Q: The target is a bacterial acyl-CoA thioesterase: MFRHQHRVSYAECTVGNHIYHSRYLDLLEAARGEFLRSLGTTVLELQERDCIFPVVEARLRYKAPARYDDLLTIEVWPTLVEKVRVNFGHRILNQNGKLILEAETFHVCTGIDEKPKRVPEELAAKIQPHLQSSLFS

The starting nanobody is: QVQLVESGGGLVQAGGSLRLSCAASGSSISNYLVGWYRQAPGKQRDFLAVITIEDGTNYADSVKGRFTISRDNAKNTAYLQMNSLKVEDTAVYYCAARDTSSFGKTYWGQGTQVTVSS

In silico complex, binder last:
């Protein structure tokens, strides 16, 4: 299981001292980037190949608030890799092991032209061994 | 929210060179992936070149070694230098810019015609 740690900053929180609901999408994106880096590739390297992964759907379940200075553990795993599609599951825990959020993001591989294209074979091969079950089957 | 205007197209003899410009307004081009595409009559739009926000570049095999993508952030403009032009390079050339987020959007210019005569 790939894990990424994130310390909650003031910039992410509302006046009520909790992460604003949409900010989690930014945290998930950062964690997915670190997951790819752990496989020996980067978002920038994929972009050089005219290969990007727009999110076409995101599903989030908000289980508990996260607050300023919490140390979050963001778990990331692929749930699907197909010809033109890749999906990721995510789970966020706080420093006490409390479940904060479950999420799944659904992506299509495209060029800058936004036309679906084949996921690079070497990327698909790197992702395949890490496949785990979807949270929202 | 970036607007793109291509220029520099025209008629050129085979073997010649041409430099296309993609002038950006409304936002800094340095914040975008920038690509060049072309579309010949009756064909799909083809990828030619991309430059990343960190100036990494890549090219389609059909143009590698002949075309060079670059940008000048001070002029808010991207370029496509096209050398050793062939009749088969005749097409409308499009500049595209995309922000790097997963929820980003692609912005297109109106295109500029390049015609290569034998």

A: All structures and outcomes here are computed predictions, with no experimental check.

Q: Numbering each chain sequentially, what do the binder substitutions p.Tyr32Lys, p.Thr52Asn and p.Ser102Asp do?

A: Predicted affinity increases, and this mutant becomes the parent. In CDR3, Asp102 trades serine's hydrogen bonds to target Glu29 and Arg32 for a salt bridge with Arg32, keeping its backbone bond to target Val55. In CDR2, Asn52 swaps packing on target Gln47 and Glu48 for a hydrogen bond to the Leu44 backbone. Either gain may offset the like charges of Asp102 and Glu29, and binder Val50's lost contact with target Ile112. Position 32 has no lasting contact before or after.

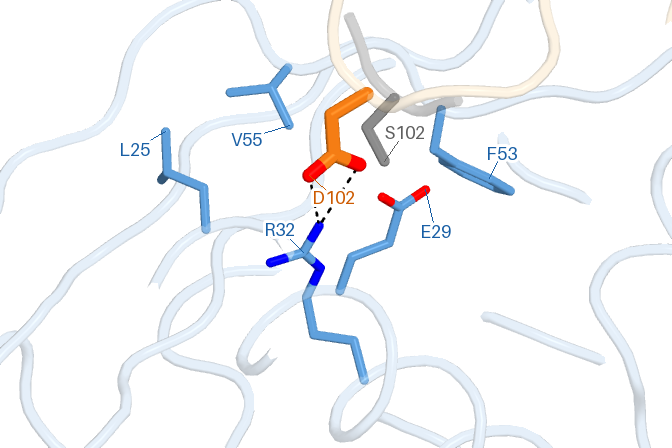
p.Ser102Asp near target Glu29, Arg32 and Val55, with the old side chain gray, the new orange and target residues blue. Only one of the repeated predictions is pictured each time, with dashes for its possible hydrogen bonds; the discussion ignores those that don't recur across predictions.

Q: What about p.Asn58Ser, p.Asp102Asn and p.Phe103Ile?

A: This mutant scores below the parent. Ser58 gains a hydrogen bond to the target's Glu48 backbone, but neutral Asn102 loses the salt bridge, and Ile103 only grazes target Leu25 and Val55, where phenylalanine packs. The losses probably outweigh the gain.

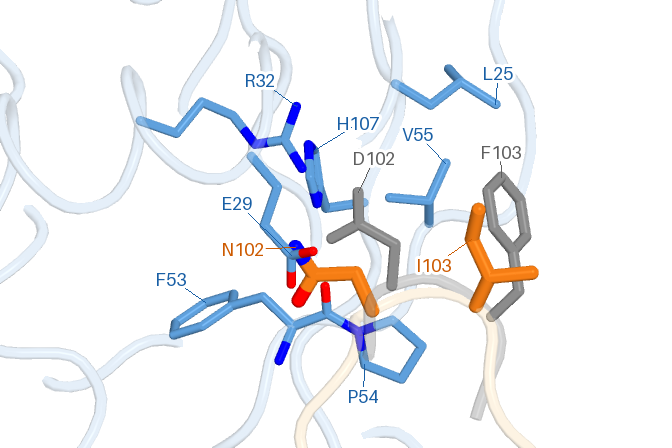
p.Asp102Asn and p.Phe103Ile beside target Leu25, Arg32 and Val55.

Q: And p.Asp102Tyr with p.Gly104Ser?

A: The modelled interaction gets much weaker. Tyr102 still lies against target Glu29 and Val55, but the salt bridge and backbone bond disappear, perhaps because the ring fits poorly. Ser104, like glycine, just brushes target Glu114.

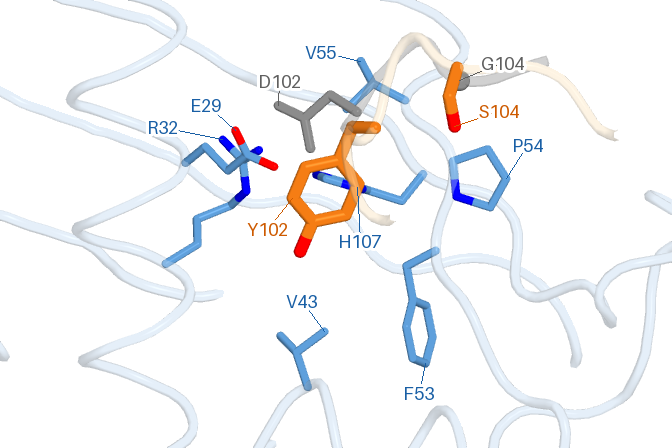
p.Asp102Tyr and p.Gly104Ser with target Glu29, Arg32 and Val55.

Q: How do p.Leu33Trp and p.Asp102Ile fare?

A: Predicted affinity is far lower, and the binder cannot be placed reliably, so any explanation rests on the parent's contacts. Tryptophan may crowd target Gln47 and Ile112, where CDR1's Leu33 packs, and isoleucine has no charge to offer target Arg32.

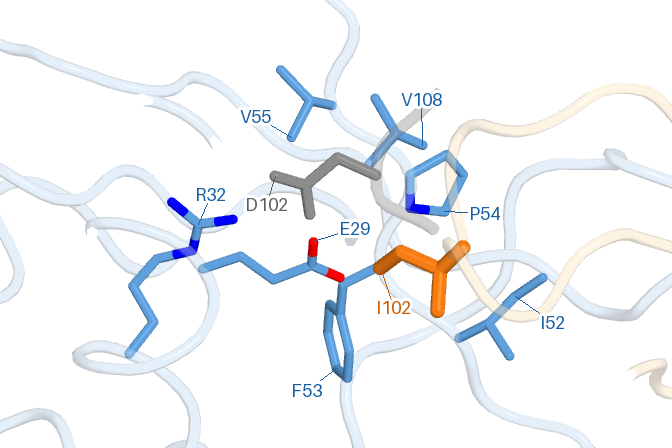
p.Asp102Ile laid onto the parent's pose, near target Arg32 and Val55.

Q: What follows from p.Asn52Arg and p.Asp102Met?

A: The mutant scores far below the parent, with no dependable pose. Arginine may be too long to reproduce Asn52's bond to the target's Leu44 backbone, while methionine cannot replace the salt bridge.

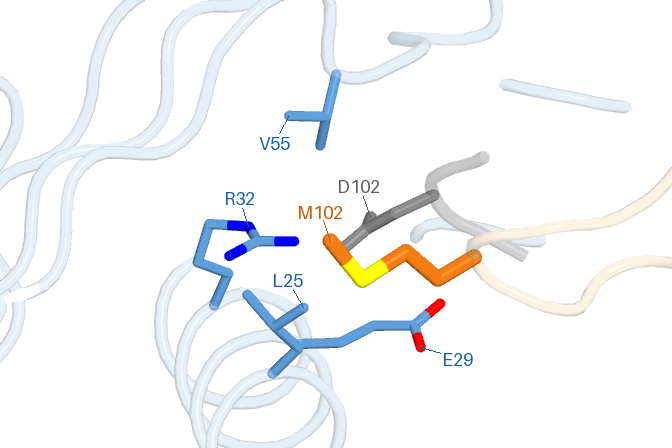
p.Asp102Met beside target Glu29 and Arg32.

Q: What of p.Glu54Tyr and p.Thr106Tyr?

A: Predicted affinity decreases sharply, and the new contacts are uncertain. In the parent, Glu54 rests on target Leu44, while Thr106 packs against target Ile112 and Glu114 and hydrogen-bonds to the Ile112 backbone. Tyrosine probably cannot mimic that compact arrangement.

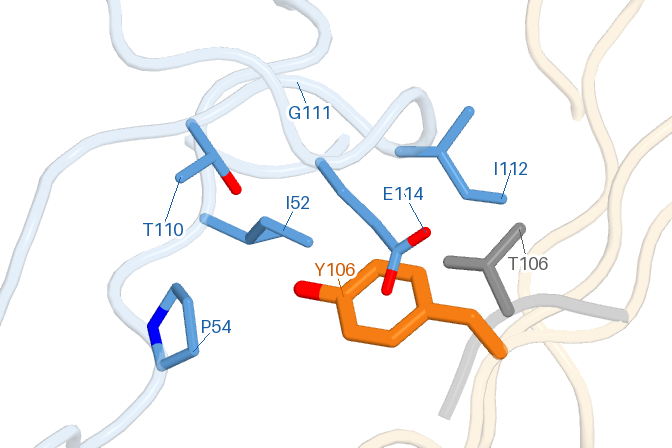
p.Thr106Tyr beside target Ile112 and Glu114.

Q: How about p.Val50Tyr, p.Arg98His and p.Asp102Trp?

A: The modelled interaction is much weaker, and its geometry is unresolved. The parent's Val50 touches target Asp50, while its Arg98 lies along target Ile52 and Ile112 and forms a salt bridge with Glu114. Removing both charged CDR3 anchors while adding bulk is a plausible cause.

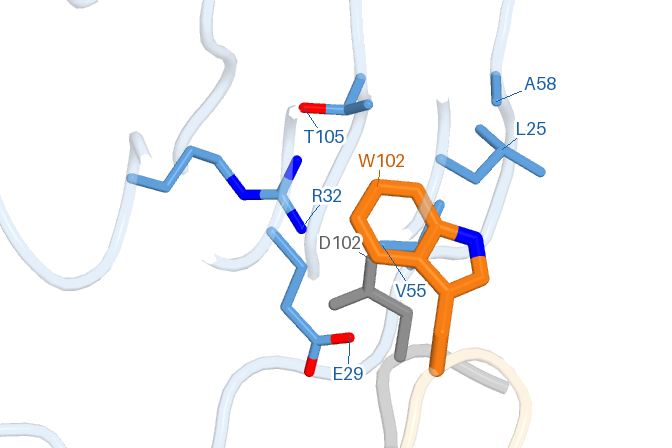
p.Asp102Trp laid onto the parent's pose, near target Glu29 and Arg32.

Q: And p.Gly35Ala, p.Glu54Gly and p.Asp102Ser?

A: Predicted affinity is about unchanged, so the parent stays. Ala35 packs against target Ile112, which glycine hardly reaches, and Gly54 loses target Leu44. Ser102 replaces the salt bridge with hydrogen bonds to target Glu29 and Arg32, keeping the backbone bond. Serine may serve about as well as aspartate, or the effects may cancel.

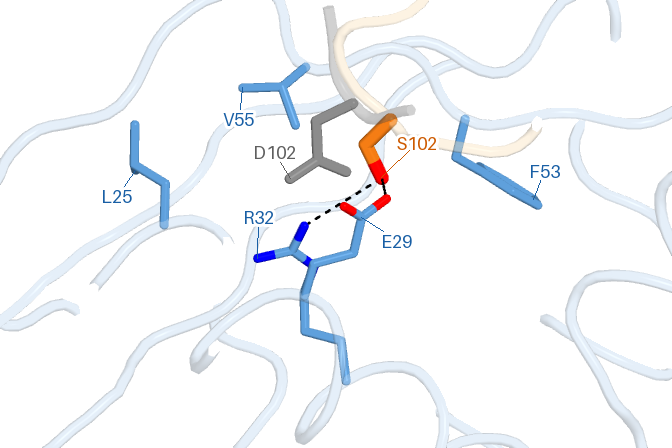
p.Asp102Ser among target Glu29, Arg32 and Val55.

Q: What do p.Leu33Phe and p.Arg98Lys do?

A: They score far below the parent and leave the pose uncertain. Both keep their chemical class, so shape may matter: phenylalanine is bulkier beside target Gln47 and Ile112, and lysine lacks arginine's broad, flat head for pairing with target Glu114.

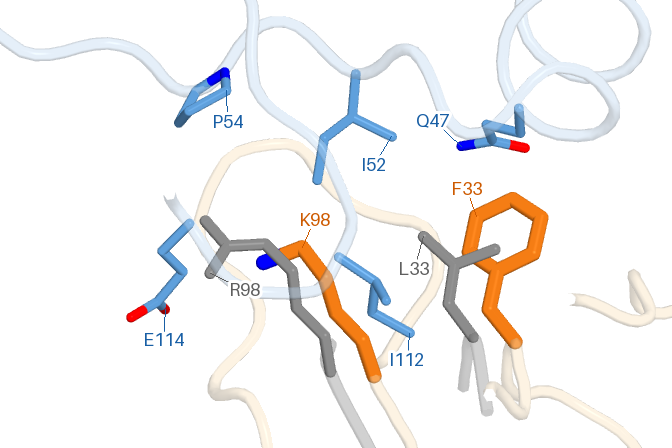
p.Arg98Lys and p.Leu33Phe near target Gln47, Ile112 and Glu114.

Q: What about p.Asn58Arg, p.Arg98Ser and p.Asp102Gly?

A: Predicted affinity is much lower, without a trustworthy placement. Serine and glycine cannot supply the two salt bridges, a likely cost. Whether Arg58 keeps asparagine's contact with target Glu48 is unknown.

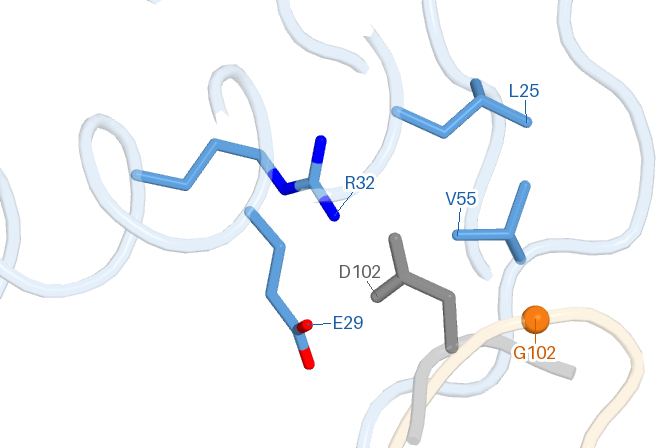
p.Asp102Gly near target Glu29 and Arg32.

Q: How do p.Asn52Lys, p.Thr57His and p.Arg98Asn compare?

A: The modelled interaction gets far weaker, and no clear pose emerges. Thr57 only skims target Glu48 in the parent, so the likelier losses are Asn52's bond to target Leu44 and Arg98's pairing with target Glu114.

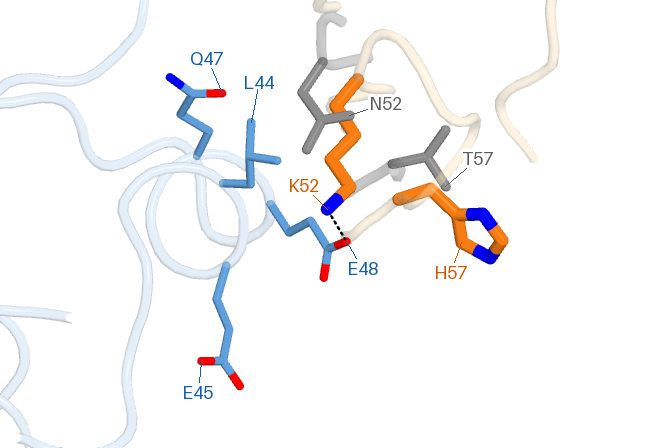
p.Asn52Lys and p.Thr57His beside target Leu44 and Glu48.

Q: And p.Leu33Gly, p.Arg98Gly and p.Gly104Asn?

A: Predicted affinity decreases greatly, and contacts cannot be assigned. The new glycines strip away two side chains that cover target Ile112, probably leaving it exposed. Asn104 replaces a residue with only marginal contact to target Glu114.

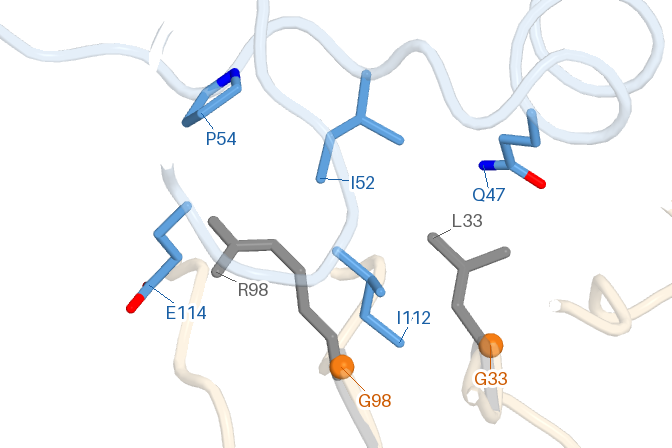
p.Arg98Gly and p.Leu33Gly laid onto the parent's pose, near target Ile112 and Glu114.

Q: What happens with p.Glu54Tyr, p.Arg98Glu and p.Asp102Trp?

A: This mutant scores far below the parent, its placement doubtful. Glu98 may repel target Glu114, which arginine attracts, and Trp102 cannot form a salt bridge with target Arg32. The fate of position 54's contact with target Leu44 is unclear.

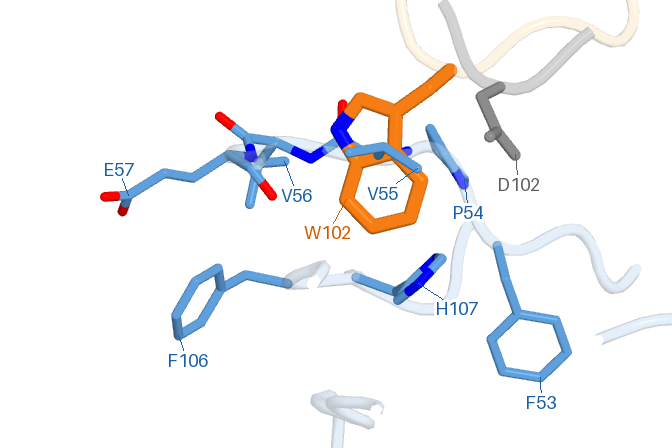
p.Asp102Trp laid onto the parent's pose, near target Pro54 and Val55.

Q: What of p.Val50Ile, p.Asn58Asp and p.Asp102Thr?

A: Predicted affinity is far lower, which the contacts do not readily explain. Ile50 keeps target Asp50 and adds Glu48 and Ile112, while Thr102 exchanges the salt bridge for the bonds serine makes. Asp58 still touches target Glu48, so charge repulsion is one possibility.

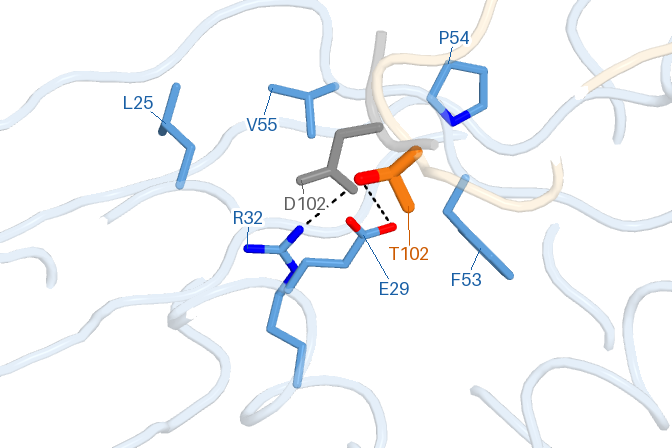
p.Asp102Thr among target Glu29, Arg32 and Val55.

Q: How about p.Val50Tyr, p.Ile53Val and p.Ala96Ser?

A: The modelled interaction gets much weaker, with no reliable structure. Tyrosine may be too large beside target Asp50, and valine may reach target Leu44 less well than isoleucine. The parent's Ala96 hardly meets target Ile112.

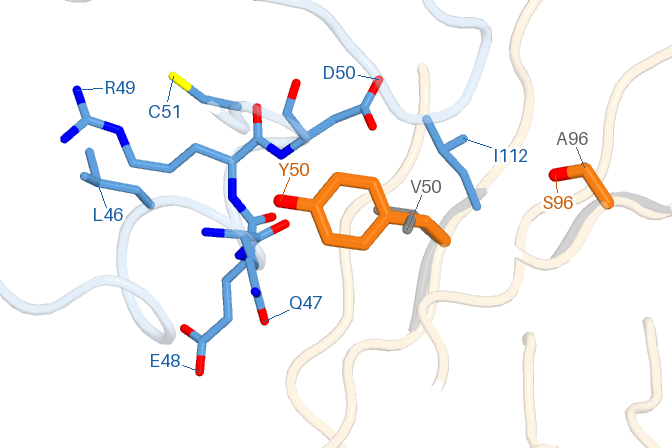
p.Val50Tyr and p.Ala96Ser laid onto the parent's pose, near target Asp50 and Ile112.

Q: And p.Val50Pro with p.Ala97Ile?

A: Predicted affinity increases greatly, making this mutant the parent. Position 50 shifts its packing from target Asp50 to Glu48, while Ile97 loses alanine's faint contact with target Ile112. Elsewhere, binder Asn58 leaves Glu48, Asn52 gains packing on target Gln47, and Thr100 hydrogen-bonds to Gln47 and meets target Ile52. The benefit may come indirectly from repositioned loops, though neither substitution can be credited alone.

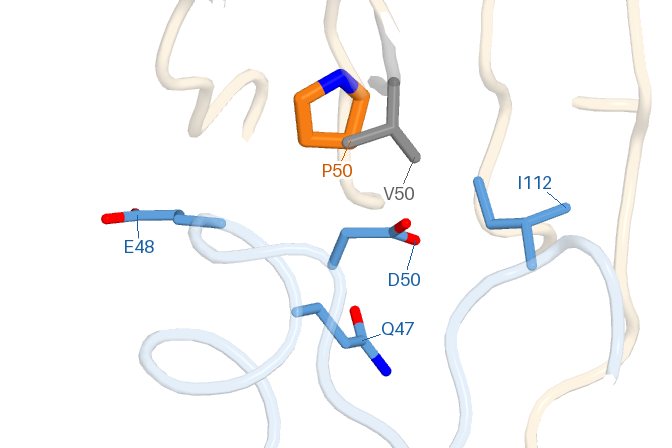
p.Val50Pro near target Gln47, Glu48 and Asp50.

Q: What do p.Asp102Asn and p.Gly104Ala do?

A: The mutant scores below the parent. Asn102 keeps only packing on target Val55, losing the salt bridge and backbone bonds, and binder Phe103 loses its packing on Val55. Ala104, like glycine, scarcely reaches target Glu114. New hydrogen bonds from binder Thr106 to Glu114 apparently do not compensate.

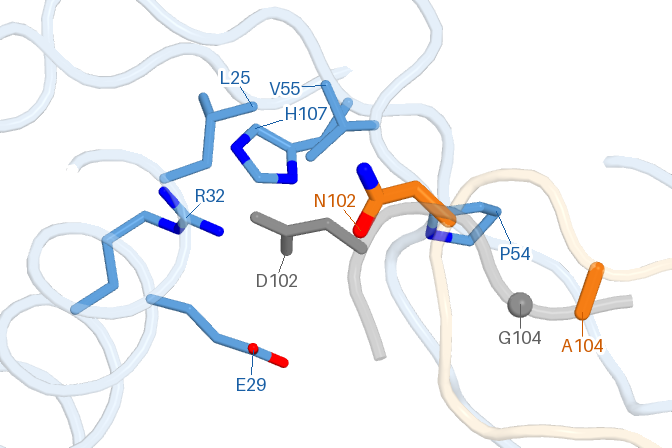
p.Asp102Asn and p.Gly104Ala with target Glu29, Arg32 and Val55.

Q: Which design is best overall?

A: It carries p.Tyr32Lys, p.Val50Pro, p.Thr52Asn, p.Ala97Ile and p.Ser102Asp, and scores far above the start, with a moderately confident predicted interface.

Its sequence is: QVQLVESGGGLVQAGGSLRLSCAASGSSISNKLVGWYRQAPGKQRDFLAPINIEDGTNYADSVKGRFTISRDNAKNTAYLQMNSLKVEDTAVYYCAIRDTSDFGKTYWGQGTQVTVSS

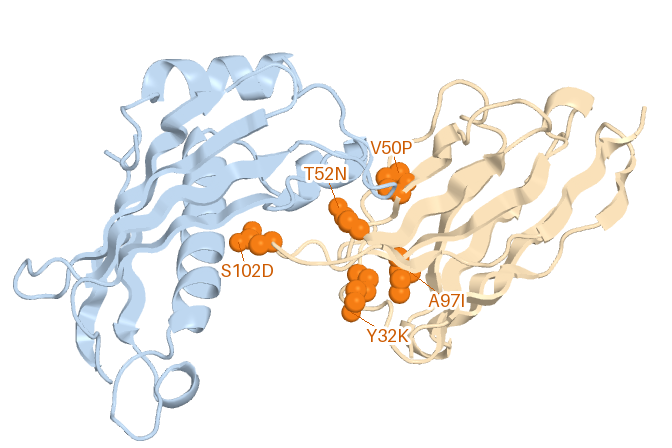
The final complex, target pale blue and binder pale orange, with side chains that differ from the start as orange spheres.

Q: What does this target want from a binder?

A: The predictions favor surrounding target Ile112 with the binder's aliphatic Leu33, aromatic Tyr37, compact polar Thr106 and Arg98, whose charge also pairs with target Glu114. At binder position 102 they favor aspartate, or perhaps serine, engaging target Arg32 while the backbone bonds to Val55. Beside it, the binder's Phe103 ring covers target Leu25 and Val55.

Along the target helix bearing Leu44, Gln47 and Glu48, the favored arrangement uses binder Pro50 and Ile53 for packing and Asn52 and Thr100 for hydrogen bonds, with Ile97 accompanying the proline. Framework Phe47 and Trp108 rest on target Asp50 and Asp113, respectively.

The predictions disfavor replacing binder Arg98 or Leu33, putting tyrosine at 50 or 106, and placing asparagine or large hydrophobic residues at 102. Every mutant combines substitutions, so these preferences for single positions remain inferences.